Substitutions in a nanobody against a Burkholderia winged helix-turn-helix protein

The surface this nanobody covers, on a winged helix-turn-helix domain-containing protein from Burkholderia, consists mainly of two helices and the loops that follow them. Acidic side chains and arginines lie among small nonpolar patches.

Target sequence: MIQIGTLSVDFEQRDIRRQGASLRIGARALDILEVLHRASGSVVSKDDIMDAVWPGLIVEENRLQVHVATLRKALGTSRDLIKTVPGRGYLLVACASPGHRLDQ

Starting nanobody sequence: QVQLVETGGGLVQAGGSLRLSCAASGNIRSVLRFGWYRQAPGKQRELVAAINLGGDANYADSVQGRFTISRDNAKNAVYLQMNSLTPEDTAVYFCNALIIPYGSGGPAHDYWGQGTQVTVSS

Predicted structure:
Amino acid sequence: MIQIGTLSVDFEQRDIRRQGASLRIGARALDILEVLHRASGSVVSKDDIMDAVWPGLIVEENRLQVHVATLRKALGTSRDLIKTVPGRGYLLVACASPGHRLDQ
Amino acid sequence: QVQLVETGGGLVQAGGSLRLSCAASGNIRSVLRFGWYRQAPGKQRELVAAINLGGDANYADSVQGRFTISRDNAKNAVYLQMNSLTPEDTAVYFCNALIIPYGSGGPAHDYWGQGTQVTVSS
């Protein structure tokens, strides 16, 4: 389990929770979150996200936007951890929970 | 620098099987997606299979049900199990990956292997 804002996430087990309760955000939304997480705060272009999540498929950009909206809704008060970088793509702020930061 | 190295190609009789392997090495933070492409003489390179970070795979129609792509994230490796091979599968097979390099914090880039020959005799 890792903490991403208000969410507790286990990418290996595909388990995502908010305040201890399991969330169902869909496999593709979870894949997008993992892509952004693995980029460690770097911008990932929309084309690279779509290639990473739906490899070999032609996917409309609005499908990505819908899943990002789902992630932001799941993050609630932490929605701003996912940034839209105009003309470039998306990033996830690299820090863990805002209120649970350990300086190590 | 990042390198992709394919192994496991060769000559096989129609109906037979081969397993291709590809390992990514070098300055790698994450491999976001692996793919296998192939190119037969006189033809365009085509996607055979691709697998995302979560393990979901997509296949070309011509190989669906016969080929299986898998990945080992700990080894930064991808595999292609090829069953029920026909002469139409004869091609050079290329490993491809979308990789975030480690260190300089650059964006993801596509990397390609040198290719391995697969020849299916009738």

None of these binders has been made or tested, and every structure and outcome is computed. Numbering is sequential along each chain, with no antibody scheme. Target residues are always identified as such; all others are the binder's.

At the start, CDR1 offers a hydrogen bond from Arg29 to target Ser40 and a salt bridge from Arg33 to target Asp51. In CDR2, Asn52 hydrogen-bonds to target Asp31 and the backbone of target Val53. In CDR3, Leu98 rests against target Asp48, Asp51 and Ala52. Each step alters the best design so far, called the template, and is judged against it.

Step 1. Do Ser30→Arg and Asp56→Ser strengthen the binder's hold on the target? Prediction: no, binding gets weaker. Ser30 lies against target Arg38, and an arginine there gains a salt bridge to target Glu34 at the price of bringing two positive charges together. Ser56 gives up a salt bridge to target Arg28 but escapes the like charge of target Asp31. Either trade could be responsible, and the starting design remains the template.

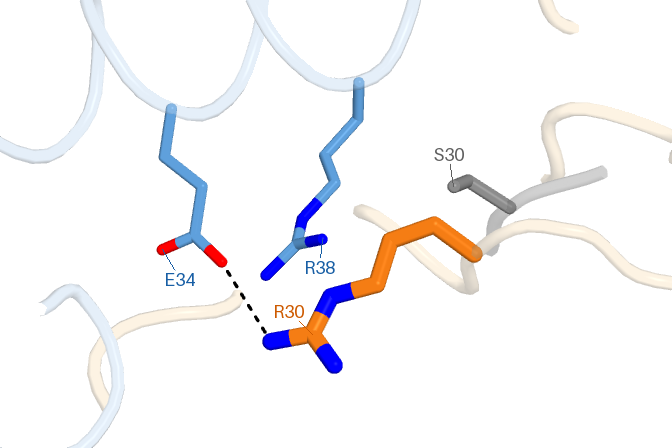
Ser30→Arg beside target Glu34 and Arg38, with the old side chain gray, the new one orange and target residues blue. The close-ups each come from a single predicted structure, whose polar contacts are dashed; some don't hold up in repeat predictions, and the text doesn't count them.

Step 2. With Leu53→Phe and Ile100→Val, does the binder hold on as well as before? Prediction: no, it holds on less well. Phe53 keeps leucine's contacts with target Glu34 and Arg38 and adds target Val35 and Ala52, while position 100 still meets target Ala39. However, Leu32 and Arg33 lose target Ala52, and Arg29 loses its hydrogen bond. The ring may gain its contacts by displacing its neighbours.

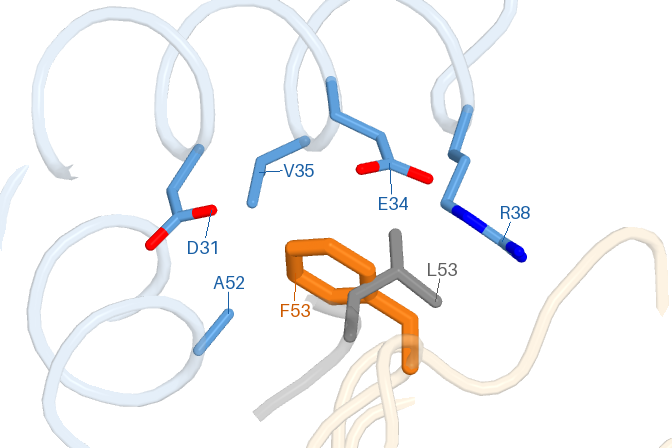
Leu53→Phe among target Asp31, Glu34, Val35, Arg38 and Ala52.

Step 3. Which way does affinity move with Arg33→Glu, Ile51→Arg and Leu53→Arg? Prediction: sharply downward. The variant has no dependable placement on the target, so only the old contacts can guide us. Glu33 would face target Asp51 with a like charge, as Arg53 would face target Arg38, while Ile51 only grazes target Pro55. Repulsion is plausible, but no single substitution can be blamed.

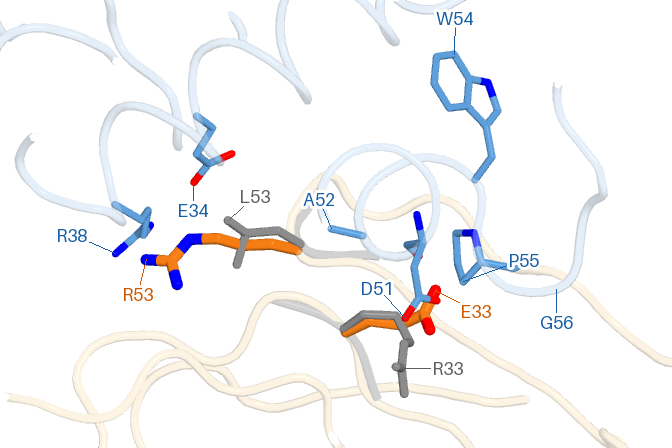
Arg33→Glu and Leu53→Arg laid onto the template's pose, near target Glu34, Arg38, Asp51 and Pro55.

Step 4. Are Ser30→Asp, Leu32→Val and Ala108→Trp harmful or helpful to the complex? Prediction: very harmful. Asp30 gains a salt bridge to target Arg38, and Trp108 reaches target Val35 and Val44. Yet the shorter Val32 loses target Val35, and both Arg33 and Leu98 come away from target Ala52. The new contacts seem a poor exchange for the original packing.

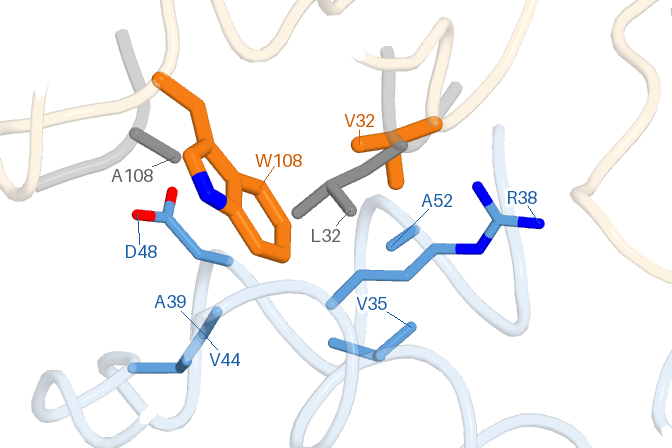
Ala108→Trp and Leu32→Val with target Val35, Val44, Asp48 and Ala52.

Step 5. Is the variant with Arg33→Leu, Ala50→Tyr and Gly105→Ser a poorer binder than the template? Prediction: yes, far poorer. Its position on the target is uncertain. Leucine cannot keep the salt bridge to target Asp51, and tyrosine may be too large where Ala50 meets target Pro55. Gly105 merely skims target Ser42, so its contacts tell us little.

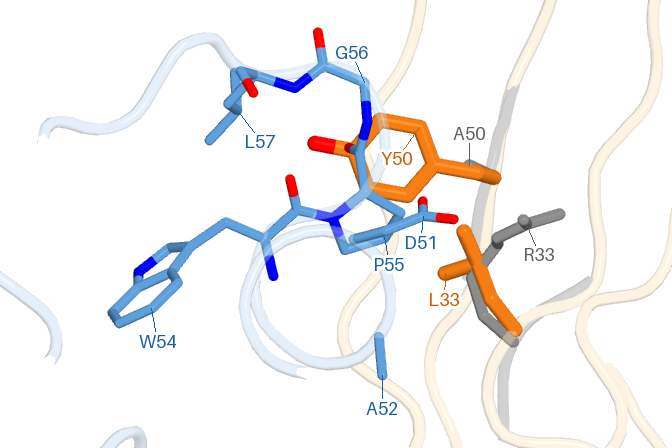
Ala50→Tyr and Arg33→Leu laid onto the template's pose, near target Asp51, Ala52 and Pro55.

Step 6. Do Asp56→Ser, Ile100→Leu and Tyr102→Arg tighten the hold on the target? Prediction: yes, binding strengthens. Leu100 keeps the contact with target Ala39 and adds target Arg38, whose long side chain offers nonpolar surface. Ser56 again sheds both the attraction to target Arg28 and the repulsion from target Asp31. Position 102 has no lasting contact before or after, though a positive charge may suit this acidic surface. The credit cannot be divided, and all three enter the template.

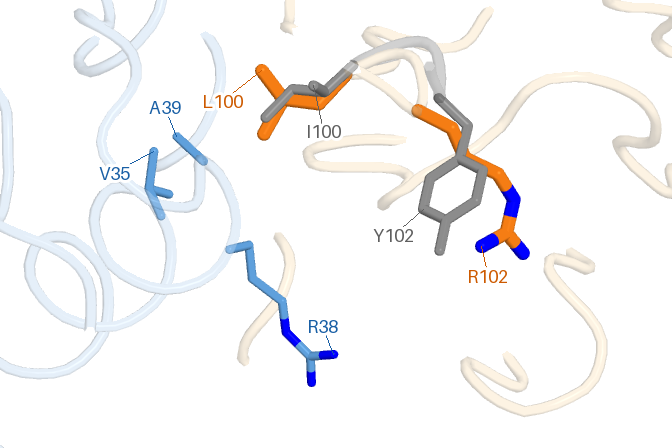
Ile100→Leu and Tyr102→Arg, shown with target Val35, Arg38 and Ala39.

Step 7. Does the variant with Arg29→Leu and Phe34→Met hold on as well as this new template? Prediction: no, its grip is weaker. Leu29 exchanges the hydrogen bond to target Ser40 for packing against target Ala39, and Leu100 loses target Arg38. Neither residue at position 34 steadily touches the target, so the lost hydrogen bond is the more visible suspect.

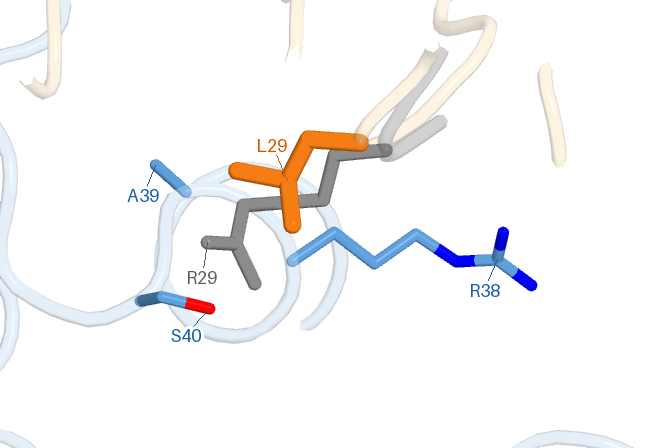
Arg29→Leu beside target Arg38, Ala39 and Ser40.

Step 8. In which direction do Phe34→Met, Ser104→Arg and Pro107→Lys move affinity? Prediction: downward. None of the three original residues has a steady target contact. Arg104 now just brushes target Asp103 and Gln104, and Lys107 grazes target Asp48, without forming salt bridges. Leu32 also loses target Val35, but these contacts do not clearly explain the decline.

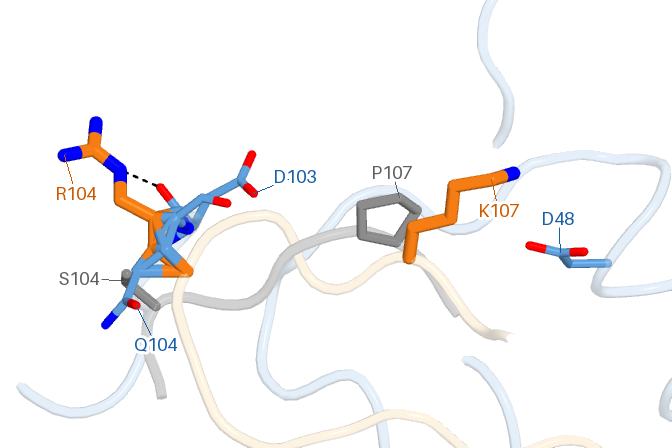
Ser104→Arg and Pro107→Lys with target Asp48, Asp103 and Gln104.

Step 9. Do Arg29→Leu and Pro101→Leu harm or help the complex? Prediction: they harm it. Position 29 again trades its hydrogen bond to target Ser40 for contact with target Ala39, while position 101 stays unengaged. The same trade has now fared poorly with two different partners, which suggests that this target loop prefers a hydrogen-bonding side chain.

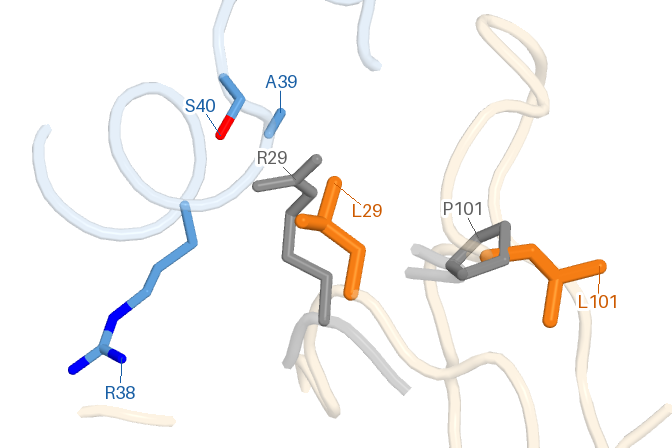
Arg29→Leu and Pro101→Leu, shown with target Arg38, Ala39 and Ser40.

Step 10. Do Gly54→Ala, Asn58→Ser and Ala108→Val make a poorer binder than the template? Prediction: yes, a poorer one. Ser58 hydrogen-bonds to the backbone of target Pro55 but lacks asparagine's packing against target Leu57. Val108 settles against target Asp48, Ser30 gains a hydrogen bond to target Arg38, and position 54 stays marginal. With such apparent gains, the contacts leave the result unexplained.

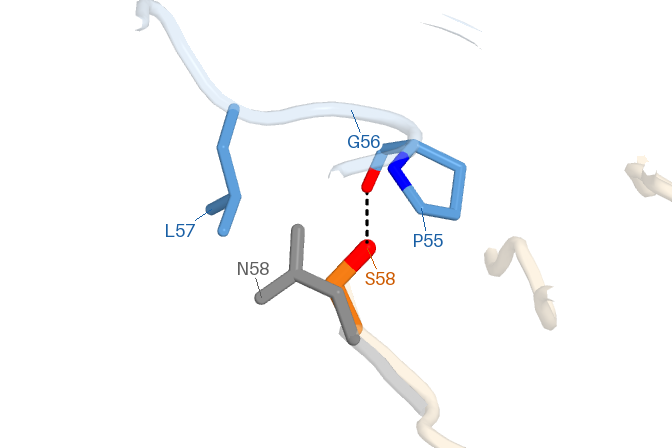
Asn58→Ser beside target Pro55, Gly56 and Leu57.

Step 11. Do Arg29→Leu and Leu98→Arg strengthen binding? Prediction: no, it becomes much weaker. Arg98 forms a salt bridge with target Asp48 in place of leucine's packing across target Asp48, Asp51 and Ala52, and Leu29 again lacks the bond to target Ser40. The drop exceeds those of the earlier Arg29→Leu variants, suggesting that fit matters more than charge pairing at position 98.

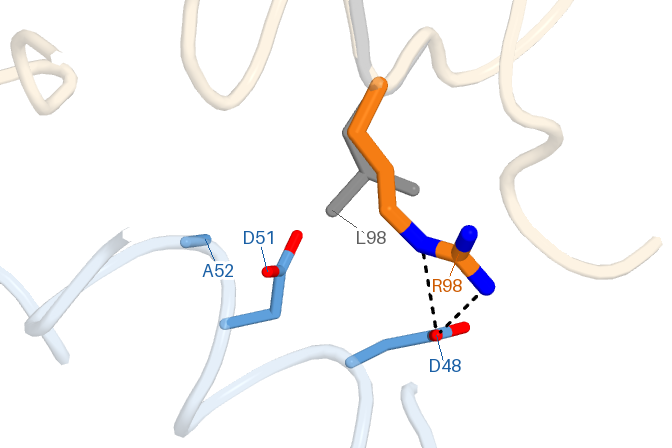
Leu98→Arg with target Asp48, Asp51 and Ala52.

Step 12. With Ser30→Arg and Ser56→Gly, is the target held as well as before? Prediction: no, far less well. Arg30 again sits by the like charge of target Arg38, this time with no compensating salt bridge. Gly56 loses only a faint touch on target Arg28. Repulsion is a likely cause, although glycine might also loosen CDR2.

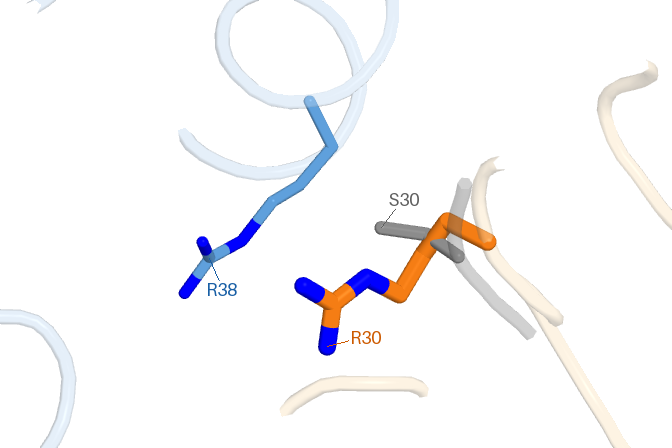
Ser30→Arg beside target Arg38.

Step 13. Where does affinity go with Ser30→Arg, Ala50→Gly and Leu53→Ser? Prediction: steeply downward. No reliable arrangement of the complex emerges. In the template, Ala50 touches target Pro55 and Leu53 lies along target Glu34. Shrinking both would presumably remove packing, on top of placing another positive charge by target Arg38.

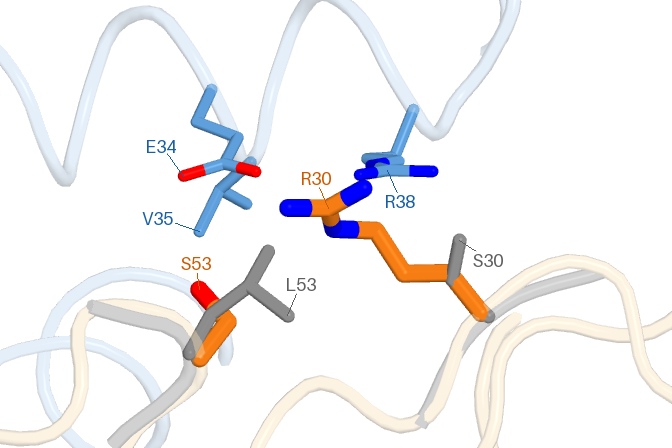
Leu53→Ser and Ser30→Arg with target Glu34, Val35 and Arg38.

Step 14. Is the combination of Asn52→Arg, Leu53→Phe and Leu98→Met harmful or helpful? Prediction: strongly harmful. The variant's contacts cannot be assigned with confidence. Asn52 normally fits against target Val53 and Pro55 while hydrogen-bonding to target Asp31 and the target backbone. A long arginine probably cannot copy that geometry, though the two replaced leucines may matter too.

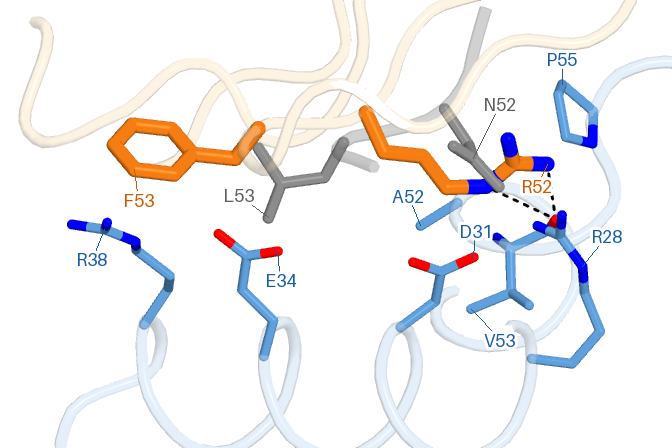
Asn52→Arg and Leu53→Phe among target Asp31, Glu34, Arg38, Val53 and Pro55.

Step 15. Is the variant with Ser30→Glu and Leu98→His a poorer binder than the template? Prediction: yes, by a wide margin. Glutamate could in principle pair with target Arg38, but there is no trustworthy pose to show it. Histidine puts a polar ring where leucine covers target Ala52, which may spoil that packing.

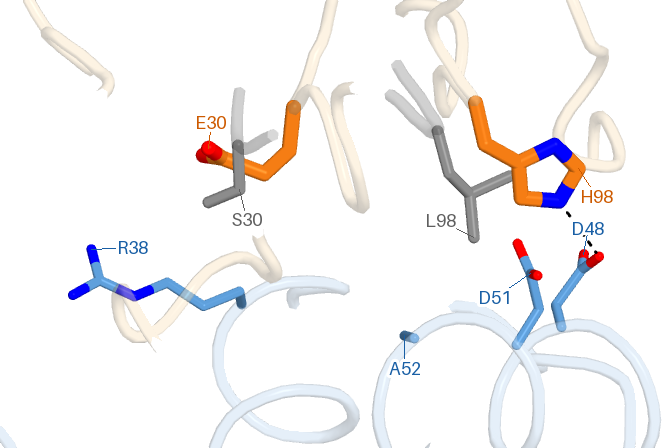
Leu98→His and Ser30→Glu with target Arg38, Asp48, Asp51 and Ala52.

Step 16. Do Ser30→Tyr, Arg33→Trp and Leu98→Thr give a firmer hold? Prediction: no, a much weaker one. Once more the binding geometry is unresolved. Large rings might crowd target Arg38 and Pro55, where Ser30 and Arg33 sit, and threonine may be too short to cover the patch beneath Leu98.

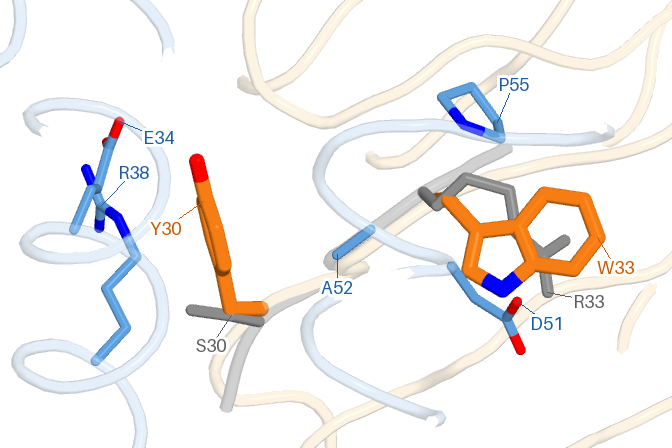
Arg33→Trp and Ser30→Tyr with target Glu34, Arg38, Asp51, Ala52 and Pro55.

Step 17. Does the variant with Arg33→Ala and Pro107→Lys hold on as well as before? Prediction: yes, and even better. Ala33 keeps the contact with target Pro55 while giving up target Ala52 and the salt bridge to target Asp51. Lys107 only grazes target Asp48, but neighbouring Ala108 now packs against that residue and forms a backbone hydrogen bond to it. Asp110 is no longer near the like charge of target Asp51, although Leu32 loses target Val35. Pro107→Lys brings no such gains in step 8, so the smaller Ala33 may help CDR3 settle. Both substitutions are kept.

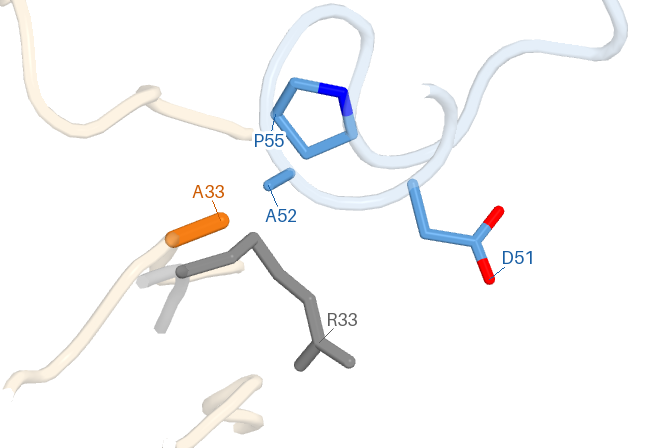
Arg33→Ala beside target Asp51, Ala52 and Pro55.

The best design is the product of step 17, carrying Arg33→Ala, Asp56→Ser, Ile100→Leu, Tyr102→Arg and Pro107→Lys. It is predicted to bind far better than the starting nanobody, with a confidently modelled interface.

Final sequence: QVQLVETGGGLVQAGGSLRLSCAASGNIRSVLAFGWYRQAPGKQRELVAAINLGGSANYADSVQGRFTISRDNAKNAVYLQMNSLTPEDTAVYFCNALILPRGSGGKAHDYWGQGTQVTVSS

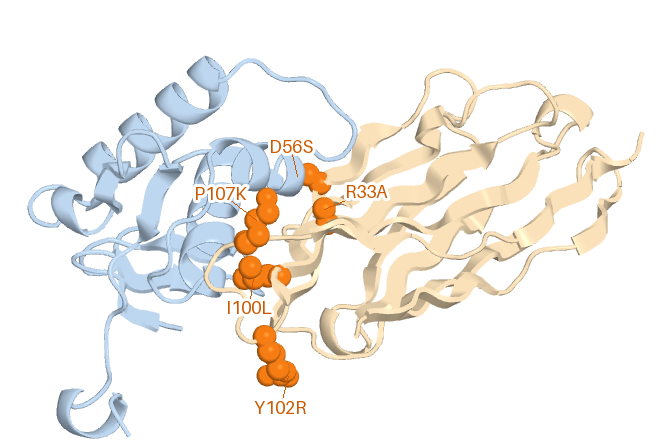
The whole final complex, with the target pale blue, the binder pale orange and side chains that differ from the start as orange spheres.

What, then, does this target want? The predictions favor compact nonpolar side chains among well-placed hydrogen bonds. Leu32 and Leu98 cover target Ala52, Leu53 lies along target Glu34 and Arg38, and Leu100 meets target Ala39. Alanines at positions 33 and 50 fit against target Pro55, and the small Ser30 against target Arg38. Hydrogen bonds run from Arg29 to target Ser40, from Asn52 to target Asp31, from Ser56 to target Arg28, and from Asn52 and Asn58 to the target backbone. Ala108 adds a backbone hydrogen bond with target Asp48.

Because substitutions always come in groups here, warnings about single positions are inferences. The predictions disfavor charged or bulky residues at position 30, leucine at 29, and the replacements tried for Ala50, Asn52, Leu53 and Leu98. At position 33, alanine accompanies a gain, whereas glutamate, leucine and tryptophan accompany large losses. Charged as this surface is, the predictions do not favor adding salt bridges at the expense of packing, and both improving steps actually give one up.